Minibinder variants against an AraC effector-binding domain

The site on this AraC effector-binding domain-containing protein from Pseudomonadota posed a mixed chemical problem. A binder had to cover nonpolar surface, including a helical tyrosine and several loop prolines, while satisfying the charged side chains and exposed backbone around it. All structures and effects described here were predicted by computation, and no binding was measured.

Target sequence: MDVKIVDFPPTTVAYQRYTGPFGPAIADFWDKVFNPWREQHGLGKRVTYGIGLDDPHSTPPEQCRYDACVEVAADYVAPAPASVTTLPGGRYAVARFRGQPQDIVKVWQEFYAKVLPAMGLEPRPAACFERYDAEYVEEEGGVFECDLFAPVN

Starting binder: QSLEELKQELKDYIEKNKKDFEALEKKVLGGPEEDVTDQEQAALNQMLIIGSIVADYIEAGEEEDEELKKAIINFINFLKQVIEVIKQ

Backbone model:
Amino acid sequence: MDVKIVDFPPTTVAYQRYTGPFGPAIADFWDKVFNPWREQHGLGKRVTYGIGLDDPHSTPPEQCRYDACVEVAADYVAPAPASVTTLPGGRYAVARFRGQPQDIVKVWQEFYAKVLPAMGLEPRPAACFERYDAEYVEEEGGVFECDLFAPVN
Amino acid sequence: QSLEELKQELKDYIEKNKKDFEALEKKVLGGPEEDVTDQEQAALNQMLIIGSIVADYIEAGEEEDEELKKAIINFINFLKQVIEVIKQ
Repeated sequence: MDVKIVDFPPTTVAYQRYTGPFGPAIADFWDKVFNPWREQHGLGKRVTYGIGLDDPHSTPPEQCRYDACVEVAADYVAPAPASVTTLPGGRYAVARFRGQPQDIVKVWQEFYAKVLPAMGLEPRPAACFERYDAEYVEEEGGVFECDLFAPVN
Repeated sequence: QSLEELKQELKDYIEKNKKDFEALEKKVLGGPEEDVTDQEQAALNQMLIIGSIVADYIEAGEEEDEELKKAIINFINFLKQVIEVIKQ
């Protein structure tokens, strides 16, 4: 796993929350809920983020939360049902992910528990997230590609 | 410091702070969502992710164990940060 250290600026996002099992249903949430909403509101072709709020190995599937996010201006007022928040700026360890939705949880676990310690990087208690390029297009077969951002001291 | 000393240090730190970690878990998973800060949510989520893998590492028993020592040291240092989040 190749890891880069990035100084990430504070970033304002508009988001909607998915609750339920992690995996293919998150892709359906993007395709059927969030992407249509952001296209309708002129927010296509922007950087997007995914934020898993719960560990699906430790949390009952029906209680797992995930935020689908799109980058917006700092003063953006999001129309319902979206909300606005700011992703914290600071140092992040960044690794590229490419794979299936069911693989990403294991990769996050290995990133935090194996890769960061081997590199002498301490995680900071702040949100980790996935970043998708503004021109990102989903691949056939459910394969997706993003950058994994882990906050570090 | 030996691997066995680090394993014991981790166990001792978890036991010393057990009530605080249990209270964080109850707050984040069982309490009103509006009462939970982003930092508290992240602290619990990250603690569960890191802890499950470190436990698996320890149980596998194939160390050498400079890698396992680094993982344990890193997790102890992270748990100290979780305590700081709880105390804020």

In the starting design, binder helix 2 ran from target loop residues L53 to S58 across to the target helix bearing Y112. Binder helix 3 followed the target's proline-rich stretch from P117 to P125. Each variant carried one new mutation in the running best and was compared with it.

L48S, in helix 2, was expected to leave affinity about the same. The leucine had rested against target S58, whereas the serine hydrogen-bonded to target D55 and S58 and touched D55. The polar bonds may simply have offset the lost nonpolar contact, and the starting design remained the running best.

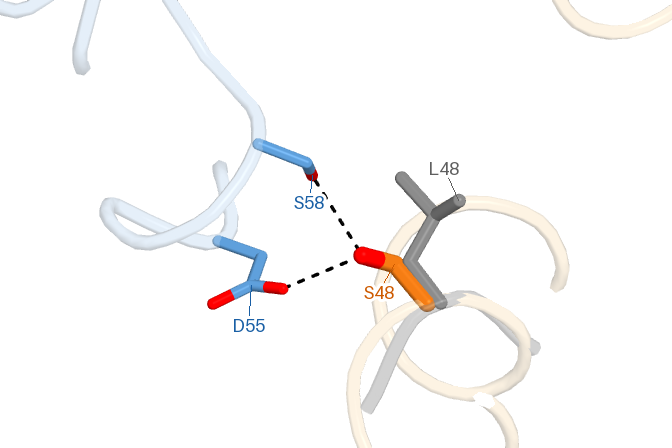
L48S beside target D55 and S58, with the old side chain in gray, the new one in orange and target residues in blue. Each close-up shows one of several predicted models, with close polar atoms joined by dashes; the text counts only contacts that most of the models share.

S52N, one turn along helix 2, was expected to enhance affinity and became the running best. The serine had no consistent partner, but the asparagine hydrogen-bonded to target D55 and S58, probably because its longer side chain could reach that loop. Helix 3 gained contacts with target E122 and R124, while binder E33 lost its salt bridge to target R17.

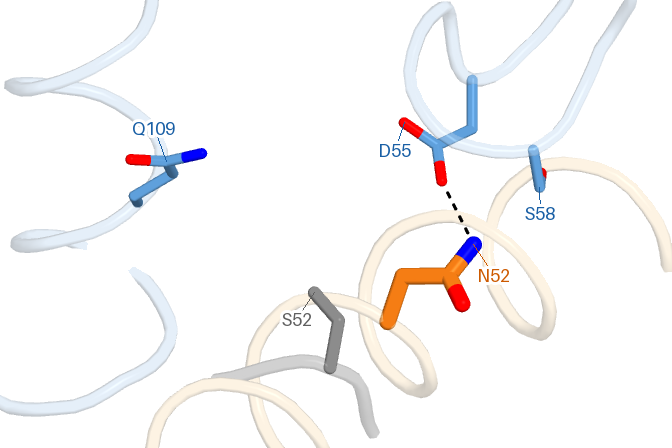
S52N with target D55, S58 and Q109.

V82Y, in helix 3, was expected to reduce affinity sharply. The valine had only grazed target P125, and the tyrosine found no lasting contact. So small a change at the interface did not explain the loss, though the bulky ring may have been hard to accommodate.

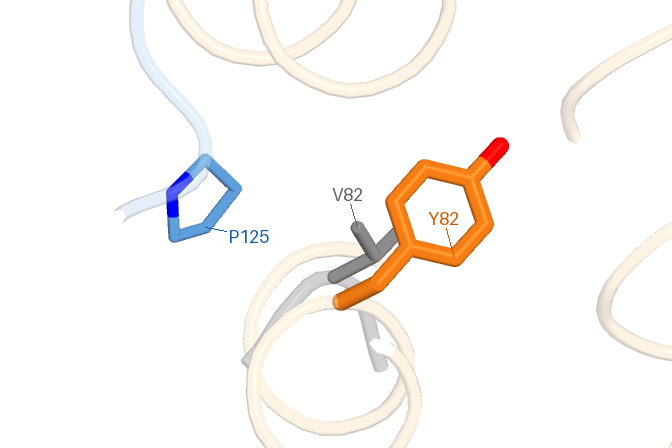
V82Y and target P125.

With I50V, predicted affinity was essentially unchanged. This helix 2 isoleucine had lain against target Y112 and P123, and the valine, one carbon smaller, kept only Y112. The P123 contact appeared dispensable here, but I50 was retained.

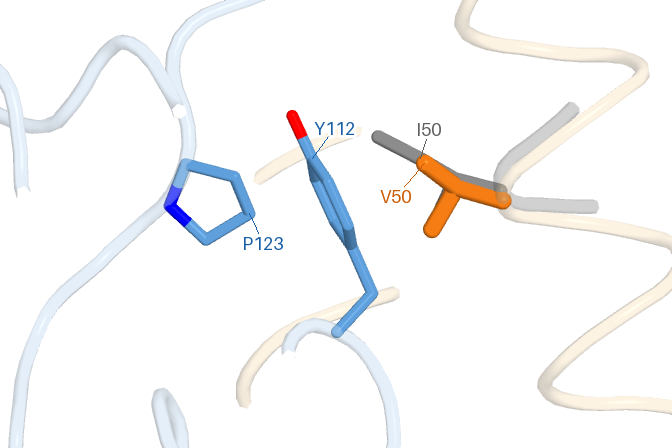
I50V near target Y112 and P123.

N74K was expected to reduce affinity greatly. From helix 3, the asparagine had touched target P117 and E122 and hydrogen-bonded to the backbone of target L121. The lysine lay along all of these and target G120 but made no such bond, suggesting that broader contact could not replace a well-placed amide.

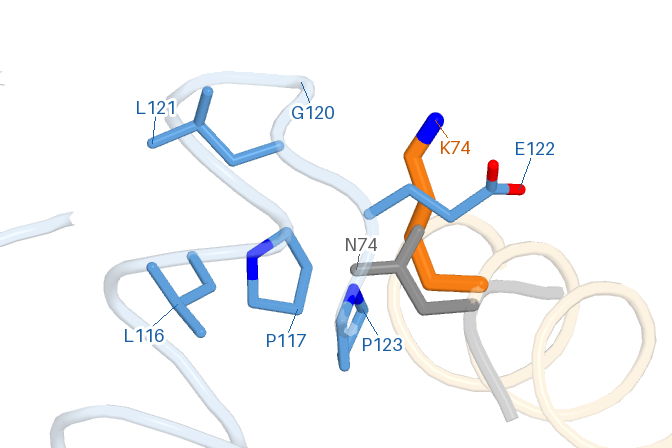
N74K among target L116, P117 and G120 to P123.

Q41R, in helix 2, was predicted to reduce affinity. In the running best, the glutamine only brushed target R65. The arginine reached target L53 but brought its positive charge close to R65, a likely source of repulsion, and binder N52 lost its bond to target D55.

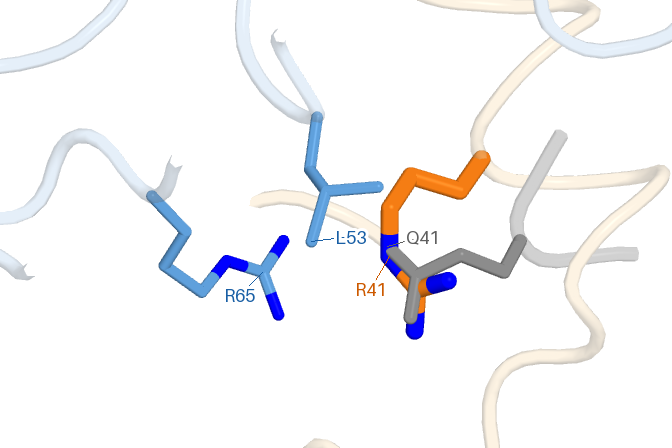
Q41R with target L53 and R65.

Q41N put a shorter amide at the same position and was expected to reduce affinity. The asparagine hydrogen-bonded to target R65 and the backbone of target L53, where the glutamine had made only glancing contact. These apparent gains left the result unexplained.

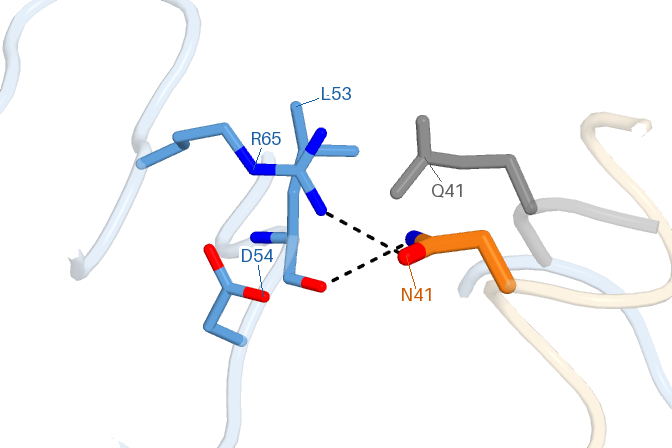
Q41N beside target L53, D54 and R65.

For Q41I, the prediction was reduced affinity. The isoleucine settled against target L53 and offered no polar group to target R65. Since charged, shorter polar and nonpolar replacements all fell behind, the position may have favored glutamine's combination of length and neutral polarity.

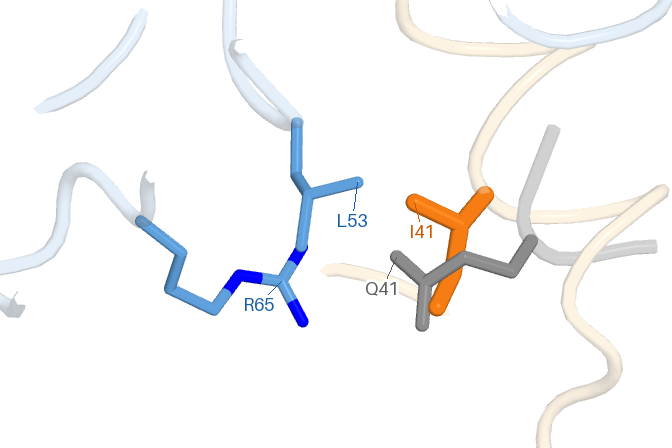
Q41I near target L53 and R65.

N74Y was expected to reduce affinity by a wide margin. The ring met target L116, P117 and P123, but the bond to the target L121 backbone disappeared, as did binder N77's contacts with target E122. Both tyrosine and lysine had added bulk and forfeited that backbone bond, which pointed to a need for a compact polar side chain.

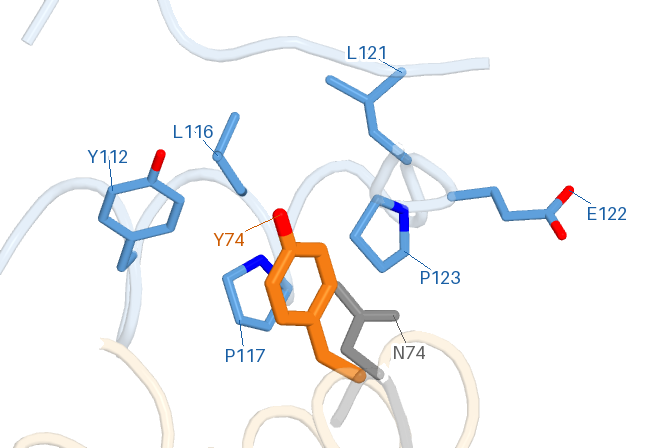
N74Y with target L116, P117, L121, E122 and P123.

I50M was predicted to reduce affinity. The methionine touched target Y112 and P123 just as the isoleucine had, although helix 3 lost contacts with target E122 and R124. Given that valine was tolerated, a compact, beta-branched side chain may have suited this spot better than a long, flexible one.

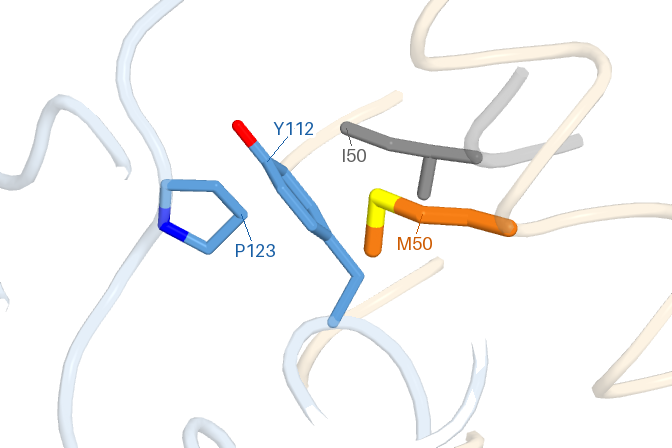
I50M beside target Y112 and P123.

I49F, in helix 2, made no appreciable difference to expected affinity. The isoleucine had touched target D55, and the phenylalanine also reached target W108, Q109 and Y112. An aromatic ring is a natural partner for tryptophan and tyrosine, yet the extra contact brought no evident benefit, and I49 stayed.

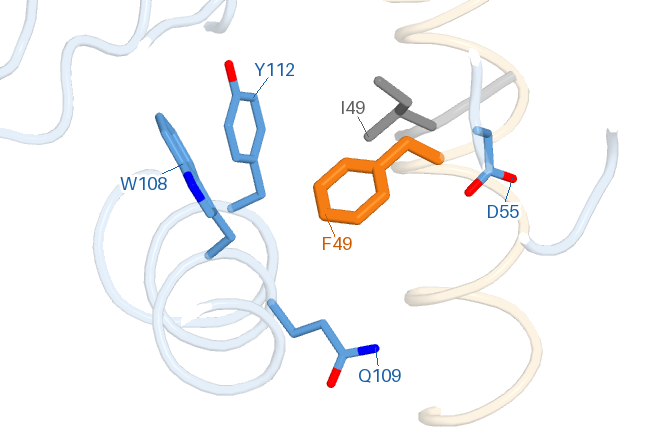
I49F among target D55, W108, Q109 and Y112.

Q39F, early in helix 2, was expected to reduce affinity substantially. The glutamine had skimmed target P125, and the phenylalanine pressed against it. Binder V82 replaced V85 on that proline, and binder F78 lost target R124, so the ring may have disturbed the seating of helix 3.

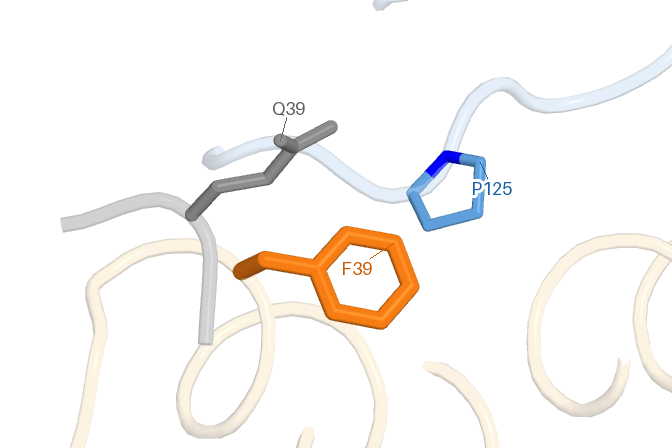
Q39F and target P125.

L29V left predicted affinity about level and was not kept. Neither side chain at this helix 1 position made a persistent contact with the target, which probably explained why exchanging one aliphatic residue for another mattered little.

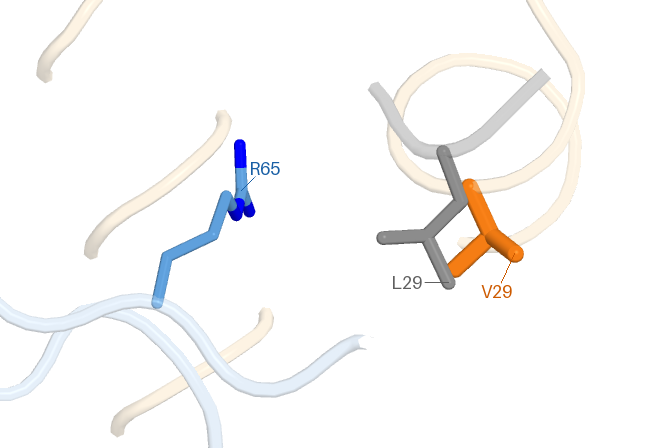
L29V shown with target R65.

N45L, in helix 2, was expected to have little effect on affinity. The asparagine's hydrogen bonds to the backbone of target G52 and L53 gave way to leucine packing along target L53, D54 and D55. Nonpolar contact seemed able to compensate on this loop, though N45 remained in the running best.

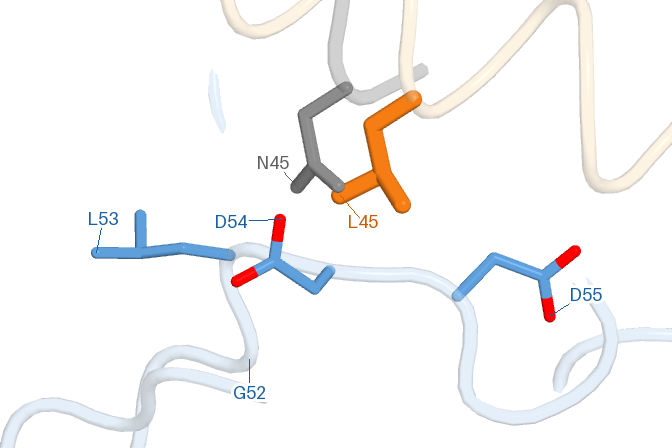
N45L alongside target G52, L53, D54 and D55.

After Q46L, at the neighboring position, expected affinity was much as before. The glutamine had hydrogen-bonded to target Y112, while the leucine leaned against it. Tyrosine offers both a hydroxyl and a nonpolar ring, which may be why either partner served. Q46 was retained.

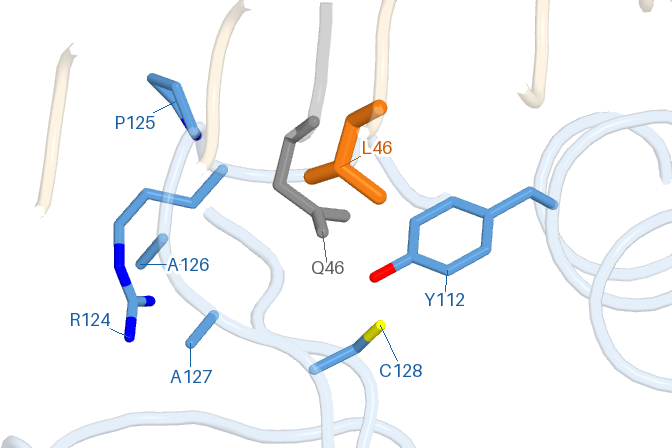
Q46L with target Y112 and R124 to C128.

I53L, in helix 2, was expected to reduce affinity. Both isomers contacted target Q109 and A113, so the local partners did not account for the difference. Helix 3 lost contacts with target E122 and R124, hinting that leucine's shape shifted the way the binder sat.

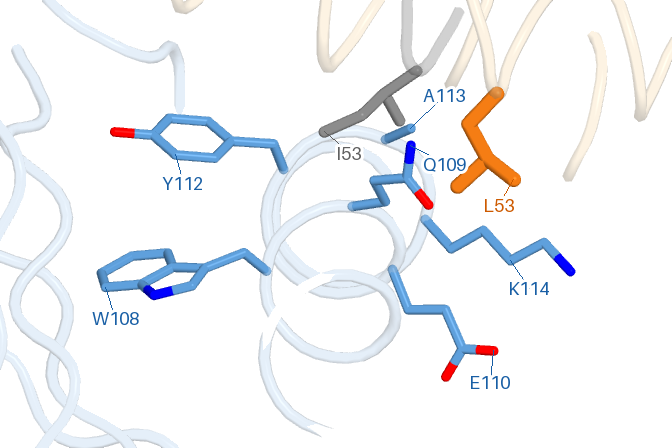
I53L facing target W108, Q109, Y112 and A113.

I53G removed that side chain altogether and was expected to enhance affinity, joining S52N in the running best. The glycine scarcely reached target Q109 and A113. Elsewhere, binder Q39 settled onto target P125, binder Q41 met target L53, and binder Q46 bonded to the target R124 backbone, although some contacts were lost, including binder N77's bond to target E122. Glycine usually destabilizes a helix, but isoleucine and leucine may both have held this one away from a better fit.

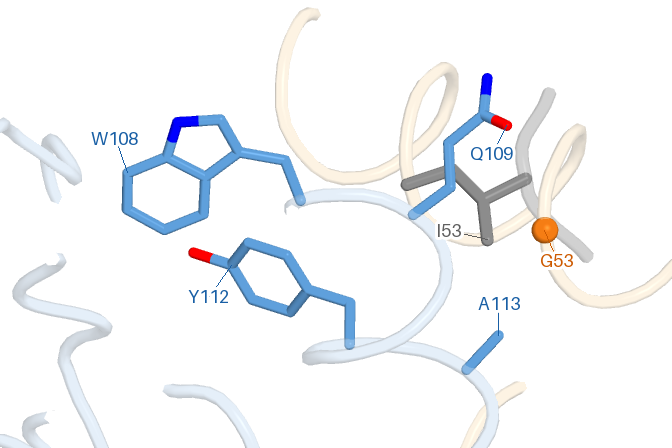
I53G opposite target W108, Q109, Y112 and A113.

Q39I was predicted to leave affinity roughly unchanged and was not carried forward. The glutamine now rested on target P125, which the isoleucine only grazed, while binder Q46 picked up contact with that proline. The position seemed to accept a modest aliphatic group more readily than the aromatic ring, though the two were tried in different backgrounds.

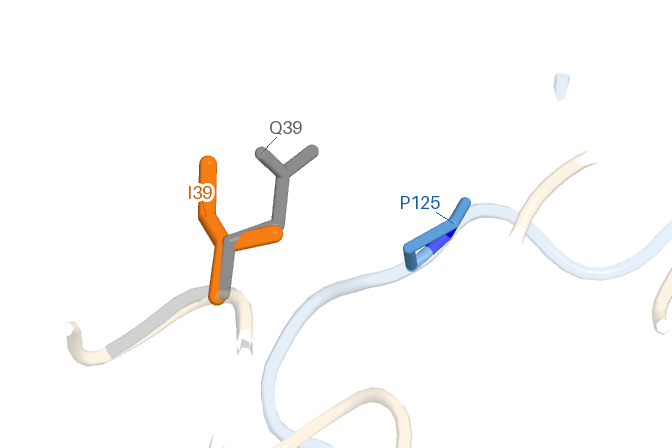
Q39I near target P125.

The best design overall was S52N/I53G, which had a confidently modelled interface and was expected to have far higher affinity than the start.

Its sequence: QSLEELKQELKDYIEKNKKDFEALEKKVLGGPEEDVTDQEQAALNQMLIIGNGVADYIEAGEEEDEELKKAIINFINFLKQVIEVIKQ

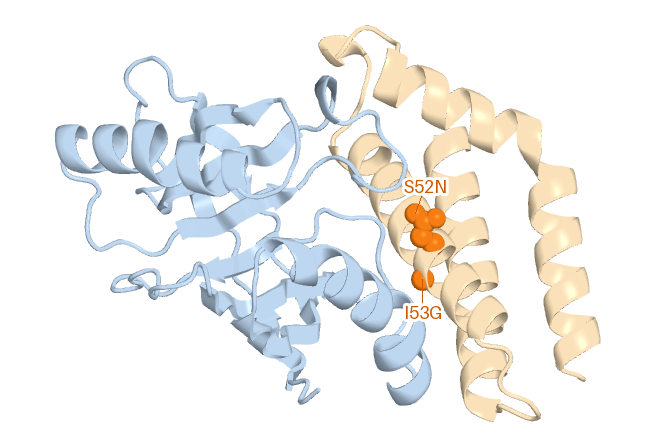
The whole final complex, with the target in pale blue, the binder in pale orange and the S52N/I53G changes as orange spheres.

Taken together, the predictions favored an interface carried by binder helices 2 and 3. On helix 2, they favored an asparagine at 52 to hydrogen-bond with target D55 and S58, a glycine at 53 opposite target Q109 and A113, a glutamine at 41 near target L53 and R65, and a beta-branched residue at 50 against target Y112. Binder positions 45, 46, 48 and 49 made contact but each accepted different chemistry. On helix 3, the predictions strongly favored N74 with its bond to the target L121 backbone. Binder F78, Q81 and V85 covered target P123 and P125, and binder D56 paired with target K106, though none of these was varied.

The changes to avoid, according to the predictions, were aromatic bulk at binder positions 39 and 82, large replacements for N74, methionine at 50, leucine at 53 and a positive charge beside target R65. Added contact alone was a poor guide to expected affinity, which seemed to depend more on well-placed polar groups and on room for the helices to settle.